# Mutating a nanobody against a Kribbella tetracyclin repressor-like protein

The target was the tetracyclin repressor-like C-terminal domain-containing protein from Kribbella.

Target sequence: MTPDHPTDQNAVRNLDSPRQLADWAQTLVAHHKRQLASPAPSPRPAGIDDSSSASLHRTWDDLSAGFVSLQHKNLLVDGADPAVLATAFMAALQGGYLLSAIARHTGPLEIAVEMALRQVARSLTDEPPRPHDRSHR

Starting nanobody, numbered sequentially along the chain: QVQLVESGGGLVQPGGRLRLSCAASGFTSDIIKMQWYRQSPGTERELVAAIMMFVTLTDYGDSVKGRFTISRDNAKTTVYLEMNSLKPEDTATYYCSARVGRERYWGRGTQVTVSS

The two are predicted to dock like this:
Amino acid sequence: MTPDHPTDQNAVRNLDSPRQLADWAQTLVAHHKRQLASPAPSPRPAGIDDSSSASLHRTWDDLSAGFVSLQHKNLLVDGADPAVLATAFMAALQGGYLLSAIARHTGPLEIAVEMALRQVARSLTDEPPRPHDRSHR
Amino acid sequence: QVQLVESGGGLVQPGGRLRLSCAASGFTSDIIKMQWYRQSPGTERELVAAIMMFVTLTDYGDSVKGRFTISRDNAKTTVYLEMNSLKPEDTATYYCSARVGRERYWGRGTQVTVSS
Repeated sequence: MTPDHPTDQNAVRNLDSPRQLADWAQTLVAHHKRQLASPAPSPRPAGIDDSSSASLHRTWDDLSAGFVSLQHKNLLVDGADPAVLATAFMAALQGGYLLSAIARHTGPLEIAVEMALRQVARSLTDEPPRPHDRSHR
Repeated sequence: QVQLVESGGGLVQPGGRLRLSCAASGFTSDIIKMQWYRQSPGTERELVAAIMMFVTLTDYGDSVKGRFTISRDNAKTTVYLEMNSLKPEDTATYYCSARVGRERYWGRGTQVTVSS
């Protein structure tokens, strides 16, 4: 499920840091929590993500672009593949939404987001402390 | 103006406890990771603990694992080091470090002395 808010999708397409990805993912959790807390007297079905496969593809593409942006900023280790990271992150989100819908609370989504962010953290370069030496290097 | 300010150092007896704080201010870009390092005279700085700022992930040096705990206050961009079961070998200057993008910033350090 992707958020309907227009600014949410732009937030991950051009990432300057993994913090922006984490903040975006937390907006998804907060939004889903409000959906689940709503006493759904409305005739519209809530939260059916399958009704918009174009929206799923757009989110997947935005995540891919976001990880490419982090790669271009030299924040990812050399072996990291932005497409793989985006696919794993998207899969975690969809699984988290599905299980949260079944459980009727956001715990599964929160777990999925946390684990996806840990995988991103392990793909970040841990180097370097820049040498204190000047341009000689 | 970016700044890392450590506090909470001091003199403590063996077996004692201290809590160090590191407040980050003036950073315009997101801090990815914060760390504590320590250095005794005549030695290299060694990593004590690290915490990611966007996800719950921590790491510790082998010599402090189980005795020290790193934590953070999301609201204040402040990182803490709870130091328990202190030993004379823990005597050092403790430095806070922040990673922003590929850059690393350092605080001035705070002295911890464990002595009878």

All structures and outcomes here came from computed predictions of the interface, not from measurements.

## Step 1: Ile32→Leu/Met52→Trp/Arg102→Lys

The binder mutations Ile32→Leu/Met52→Trp/Arg102→Lys were predicted to stabilize the complex, and this variant became the current lead. In CDR1, Leu32 lay against target Pro18 as isoleucine had. In CDR2, the larger Trp52 kept methionine's contact with target Ala121 and also reached Leu124. In CDR3, Lys102 still touched target Asn74, but lost arginine's hydrogen bond to that backbone and its packing against Thr125 and Pro128.

Elsewhere, binder Arg99 gained a hydrogen bond to target Thr125, binder Arg104 gained one to the backbone of target Glu127, and binder Trp106 met target Pro129. No single mutation could be credited.

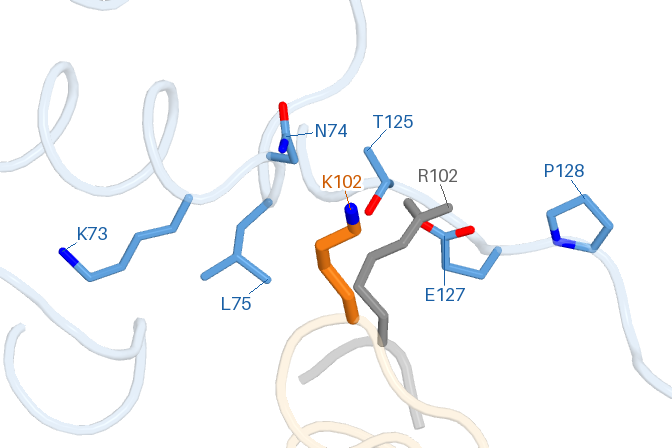
Arg102→Lys, with the old side chain in gray, the new one in orange, and target residues including Asn74, Thr125 and Pro128 in blue. Here and below, any dashes link polar atoms that lie close in one sampled model; the discussion ignores those that don't recur across predictions.

## Step 2: Thr58→Trp

Thr58→Trp scored about level with the current lead and was not kept. Both side chains only grazed target Arg122, so the large ring found little to cover at this CDR2 position. The contacts that binder Trp52, Arg104 and Trp106 had just gained disappeared, which suggested that the prediction depended little on them.

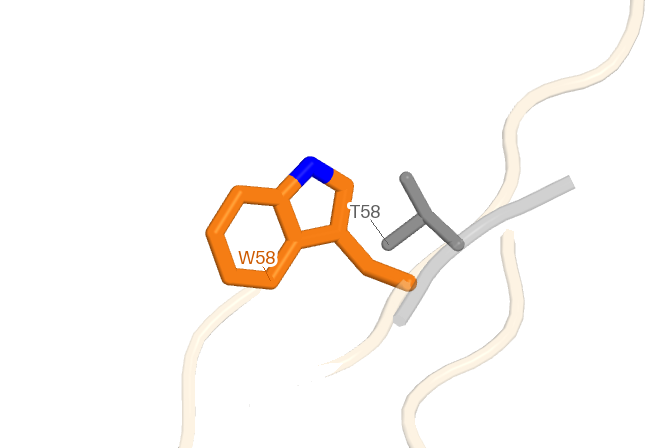
Thr58→Trp, with no target residue near enough to be drawn.

## Step 3: Leu57→Lys

With Leu57→Lys, the nanobody was predicted to bind more weakly than the current lead. Leu57 in CDR2 had rested against target Arg118 and Arg122, whereas lysine hardly reached Arg118. Leucine can pack along the hydrocarbon stems of arginines without bringing a charge. Lysine gave up that packing and was probably also repelled by this positive patch of helix.

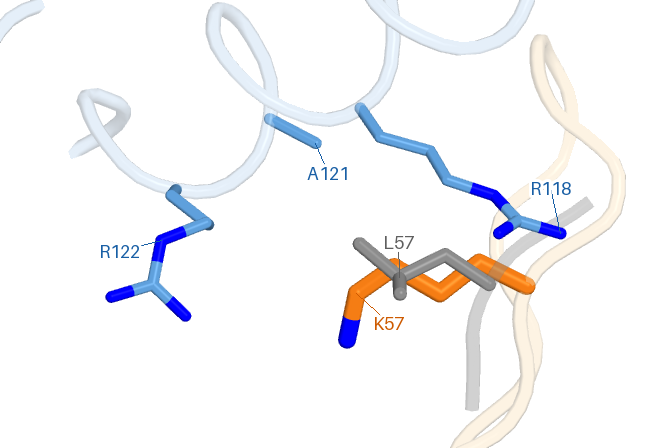
Leu57→Lys beside target Arg118, Ala121 and Arg122.

## Step 4: Leu57→Phe/Arg99→Ile

Leu57→Phe/Arg99→Ile came out far behind in the prediction. The variant could not be placed reliably on the target, leaving only the old contacts to interpret. Arg99 in CDR3 had hydrogen-bonded to both the backbone and side chain of target Thr125, which an isoleucine side chain cannot do. Phe57 may also have been too bulky for leucine's place beside the target arginines. Either mutation could have been responsible.

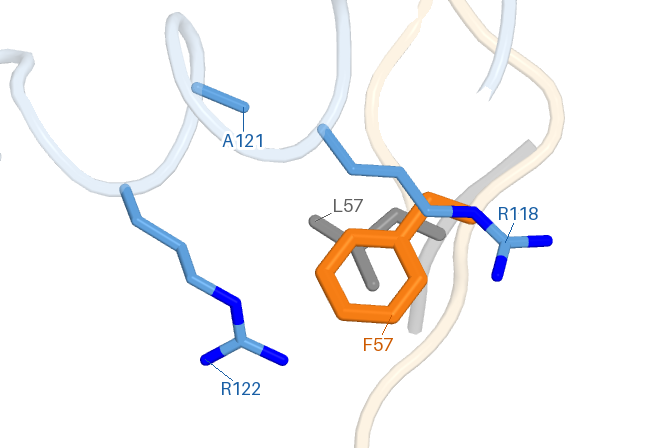
Leu57→Phe with target Arg118, Ala121 and Arg122.

## Step 5: Gly101→Trp/Glu103→Trp

The CDR3 pair Gly101→Trp/Glu103→Trp scored below the current lead. Trp101 settled against target Leu75, which glycine had only brushed. Position 103 traded a marginal contact with target Arg130 for an equally marginal one with Asp133, and binder Trp106 lost target Pro129. The added hydrophobic contact may have been outweighed by the loss of glycine's flexibility or by a large ring left with little to pack against.

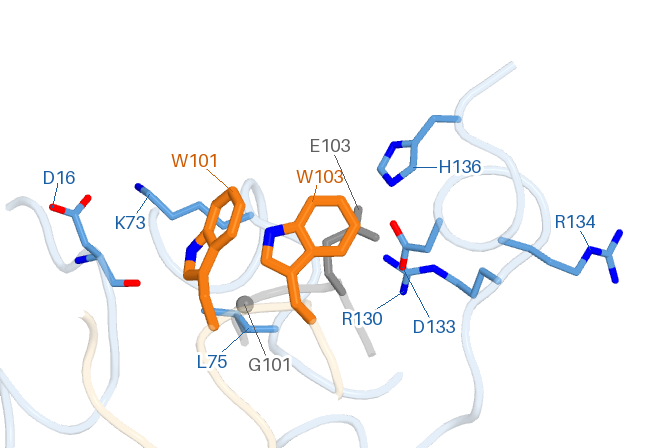
Gly101→Trp/Glu103→Trp among target residues including Leu75, Arg130 and Asp133.

## Step 6: Phe54→Tyr/Arg104→Asn

Phe54→Tyr/Arg104→Asn was predicted to destabilize the complex severely, and no dependable binding geometry emerged. In the current lead, Phe54 of CDR2 sat among target Pro18, Arg19, Ala22, Ala121 and Leu124, a largely nonpolar pocket where a hydroxyl could be costly to bury. Binder Arg104 formed a salt bridge with target Asp126, which neutral asparagine could not replace. The two possible costs could not be separated.

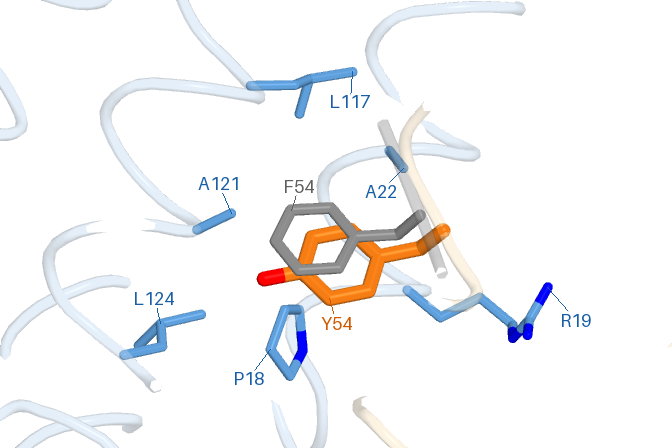
Phe54→Tyr with target Pro18, Arg19, Ala22, Leu117, Ala121 and Leu124.

## Step 7: Arg99→Ala/Lys102→Tyr/Arg104→Asp

The Arg99→Ala/Lys102→Tyr/Arg104→Asp variant was expected to be a much weaker binder, and its position on the target was uncertain. It removed three positive CDR3 side chains that had engaged target Thr125, Asn74 and Asp126, respectively. Alanine could not supply arginine's hydrogen bonds, and Asp104 would have faced the acidic target residues Asp126 and Glu127. Lost bonding and charge repulsion were both plausible causes.

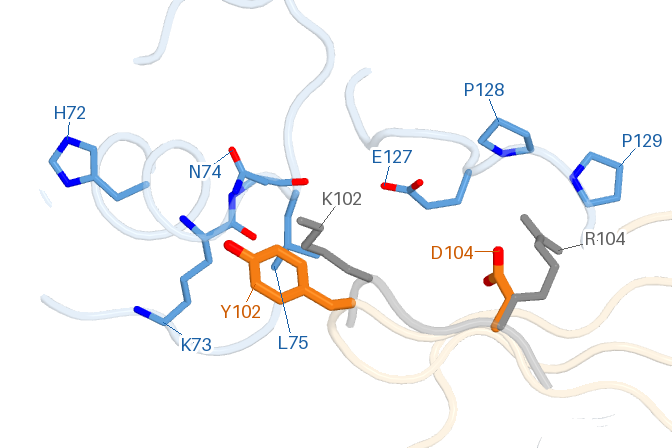
Lys102→Tyr/Arg104→Asp, with the variant laid onto the earlier design's pose, near target Asn74, Glu127, Pro128 and Pro129.

## Step 8: Leu57→Ile/Arg104→Lys

Leu57→Ile/Arg104→Lys scored far below the current lead. Ile57 still packed against target Arg118 but no longer against Arg122. Lys104 kept the hydrogen bond to the backbone of target Glu127 and leaned on that residue, yet the salt bridge to Asp126 was gone. New packing between binder Thr56 and target Glu114 did not compensate. Both mutations preserved chemical class, so shape or reach apparently mattered at one or both sites.

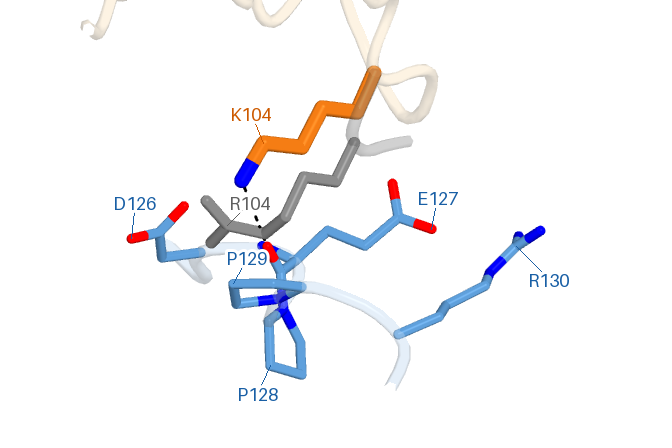
Arg104→Lys along the target loop from Asp126 to Arg130.

## Step 9: Val55→Leu/Thr56→His/Arg104→Gly

Much weaker binding was predicted for Val55→Leu/Thr56→His/Arg104→Gly, with no trustworthy model of the complex. In CDR2, Val55 had fitted against target Glu114, Leu117 and Arg118, while the backbone of binder Thr56 hydrogen-bonded to target Glu114 and Arg118. Larger side chains might have disturbed this close approach to the helix. Gly104 also removed the side chain that paired with target Asp126, so the cause remained unresolved.

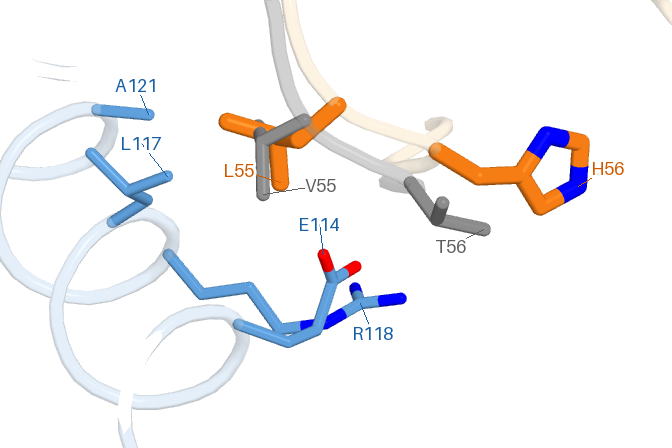
Val55→Leu/Thr56→His next to target Glu114, Leu117, Arg118 and Ala121.

## Step 10: Leu32→Ile

The reversion Leu32→Ile came out ahead in the prediction and became the current lead, with Trp52 and Lys102 retained. Both isomers lay against target Pro18, and binder Trp52 lost its contact with target Leu124, so the contacts did not explain the gain. The result suggested that step 1 had advanced in spite of Leu32.

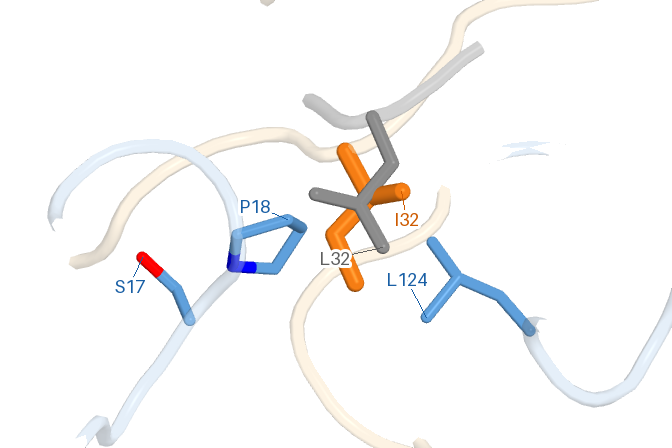
Leu32→Ile near target Ser17, Pro18 and Leu124.

## Step 11: Lys33→Arg

Lys33→Arg in CDR1 was predicted to destabilize the complex. Lysine had made only glancing contact with target Asp126, whereas arginine formed a salt bridge to it, and binder Asp30 gained another with target Arg19. These contacts did not account for the decline: extra salt bridges in a model did not guarantee a better outcome.

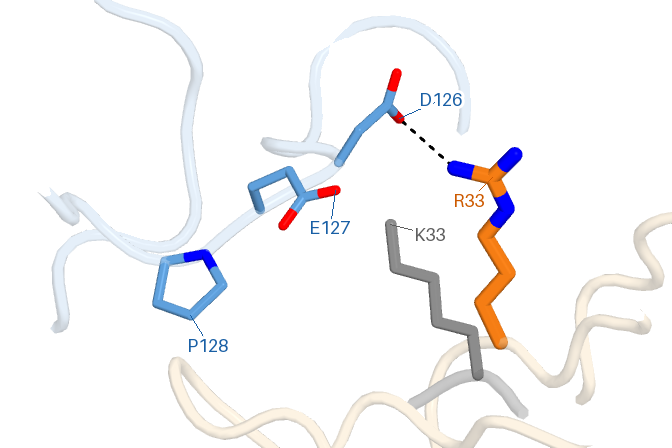
Lys33→Arg beside target Asp126, Glu127 and Pro128.

## Step 12: Val55→Ile/Asp59→Glu/Gly101→Tyr

Val55→Ile/Asp59→Glu/Gly101→Tyr fell far behind the current lead in the prediction and yielded no reliable placement. Every mutation added bulk. Ile55 may have crowded the target helix around Leu117, and the longer Glu59 may have misaligned the CDR2 salt bridge that aspartate made with target Arg122. Tyr101, like tryptophan in step 5, replaced a flexible glycine near target Leu75. None was tested alone.

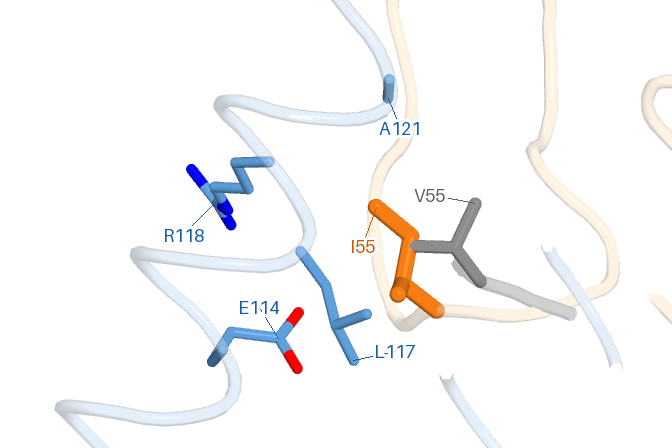
Val55→Ile with target Glu114, Leu117, Arg118 and Ala121.

## Step 13: Lys33→Ser

Lys33→Ser was expected to give a far weaker binder. Serine made no persistent contact with the target, and losing lysine's faint touch on target Asp126 seemed too little to explain so large a drop. A positive charge near the acidic loop may have helped even at a distance. Since arginine had also fallen behind, lysine's size or flexibility probably counted as well.

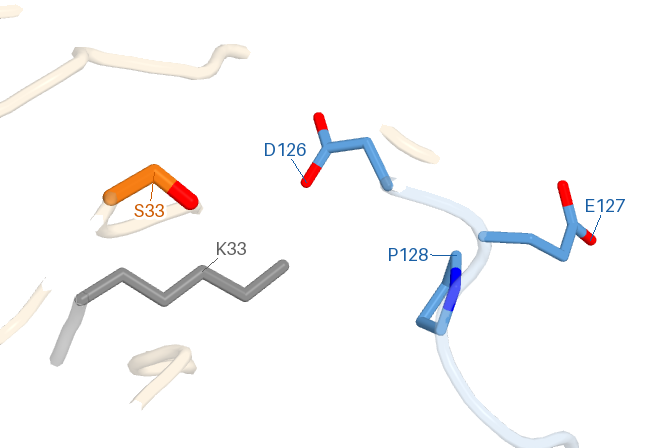
Lys33→Ser with target Asp126, Glu127 and Pro128.

## Step 14: Lys33→Asn/Ala50→Tyr/Arg104→Tyr

Lys33→Asn/Ala50→Tyr/Arg104→Tyr scored far below the current lead, and the nanobody shifted on the target. Asn33 had no lasting contact, and Tyr50 in CDR2 only skimmed target Asp126, where alanine had made no regular contact. Tyr104 exchanged the Asp126 salt bridge for packing against target Pro128 and Pro129.

Binder Tyr37, Arg45 and Trp52 picked up target Pro128, Pro131 and Leu124, respectively. However, binder Leu57 left target Arg118, and binder Asp59 lost its salt bridge to target Arg122. Step 13 made the removal of Lys33 a likely contributor, though it was not isolated here.

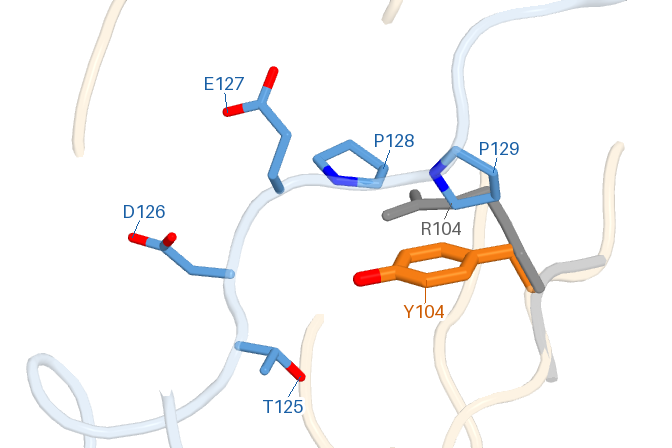
Arg104→Tyr, with the old binder laid onto the new pose, along target Thr125 to Pro129.

## Step 15: Lys102→Ile/Arg104→Tyr

The Lys102→Ile/Arg104→Tyr variant was predicted to bind more tightly and became the current lead. The binder shifted here too. Ile102 kept the contact with target Asn74, while Tyr104 replaced the salt bridge to target Asp126 with a hydrogen bond and packed against Glu127 and Pro129.

Tyrosine offers a hydroxyl for a carboxylate and a flat ring for proline, which plausibly suited this loop. Unlike step 14, this variant retained Lys33 and Ala50. The gain could be assigned only to the two mutations together.

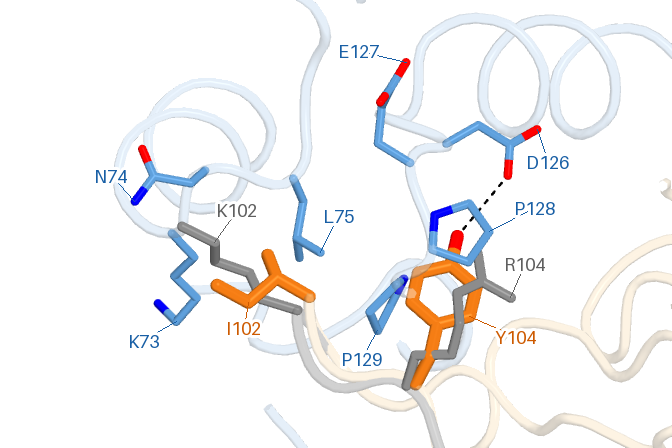
Lys102→Ile/Arg104→Tyr, with the old binder laid onto the new pose, near target Asn74, Asp126, Glu127 and Pro129.

## Step 16: Ile32→Tyr/Phe54→Thr/Asp59→Glu

Ile32→Tyr/Phe54→Thr/Asp59→Glu was predicted to destabilize the complex greatly, and the binding mode could not be resolved. Threonine was probably too small and polar for the pocket that Phe54 filled, which now included target Leu117. Tyr32 added bulk beside target Pro18, and Glu59 again lengthened the partner of target Arg122. Their separate effects were unknown, and the current lead stood.

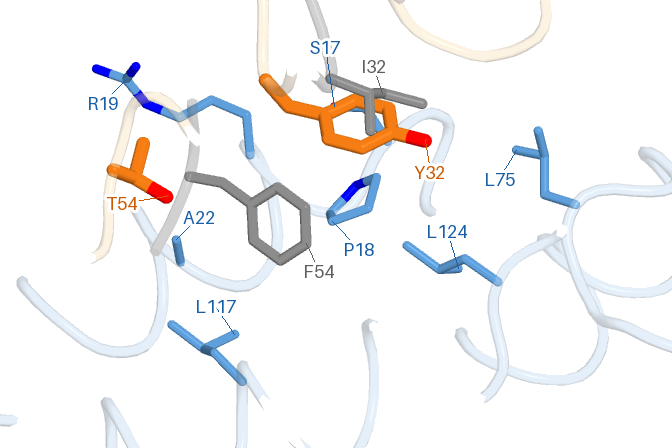
Ile32→Tyr/Phe54→Thr among target residues including Pro18, Arg19, Ala22, Leu117 and Leu124.

## The final design

The best design came from step 15 and carried Met52→Trp/Arg102→Ile/Arg104→Tyr relative to the start. It scored far above the starting nanobody, and its interface was predicted with confidence.

Final sequence: QVQLVESGGGLVQPGGRLRLSCAASGFTSDIIKMQWYRQSPGTERELVAAIWMFVTLTDYGDSVKGRFTISRDNAKTTVYLEMNSLKPEDTATYYCSARVGIEYYWGRGTQVTVSS

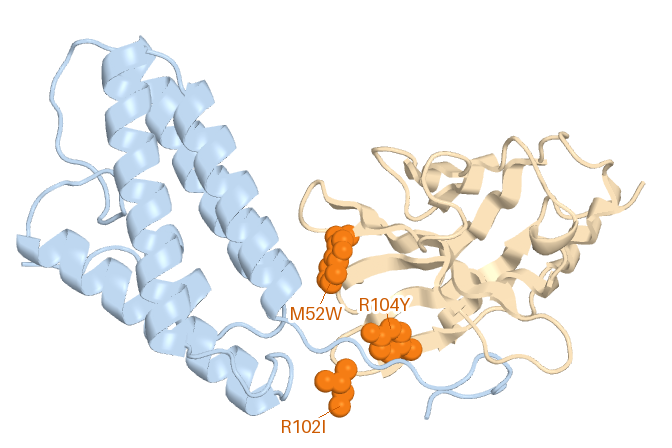
The whole final complex, with the target in pale blue, the binder in pale orange and side chains that differ from the start as orange spheres.

## What this target wants from a binder

Against the target's helices, the predictions favored closely fitted nonpolar side chains. Binder Phe54 filled the pocket between target Pro18 and Leu124. Around it, binder Ile32, Trp52, Val55 and Leu57 covered target Pro18, Ala121, Leu117 and Arg122, respectively. Polar links bordered this patch, from binder Asp30 to target Ser17, binder Thr56 to target Glu114 and Arg118, and binder Asp59 to target Arg122.

Along the target's loops, they favored hydrogen-bond donors and rings. Binder Arg99 held target Thr125, while binder Lys33 and Tyr104 met target Asp126 through a salt bridge and a hydrogen bond. Binder Ile102 rested on target Asn74, and the nanobody's framework residues Arg45, Tyr95 and Trp106 lined the target stretch from Pro128 to Pro131.

Single mutations in the binder argued against lysine at 57, leucine at 32, and arginine or serine at 33, while tryptophan at 58 brought no predicted benefit. With less certainty, combined mutations argued against replacing Phe54 or Arg99, enlarging Val55, Asp59 or Gly101, or giving position 104 a side chain that does not engage target Asp126.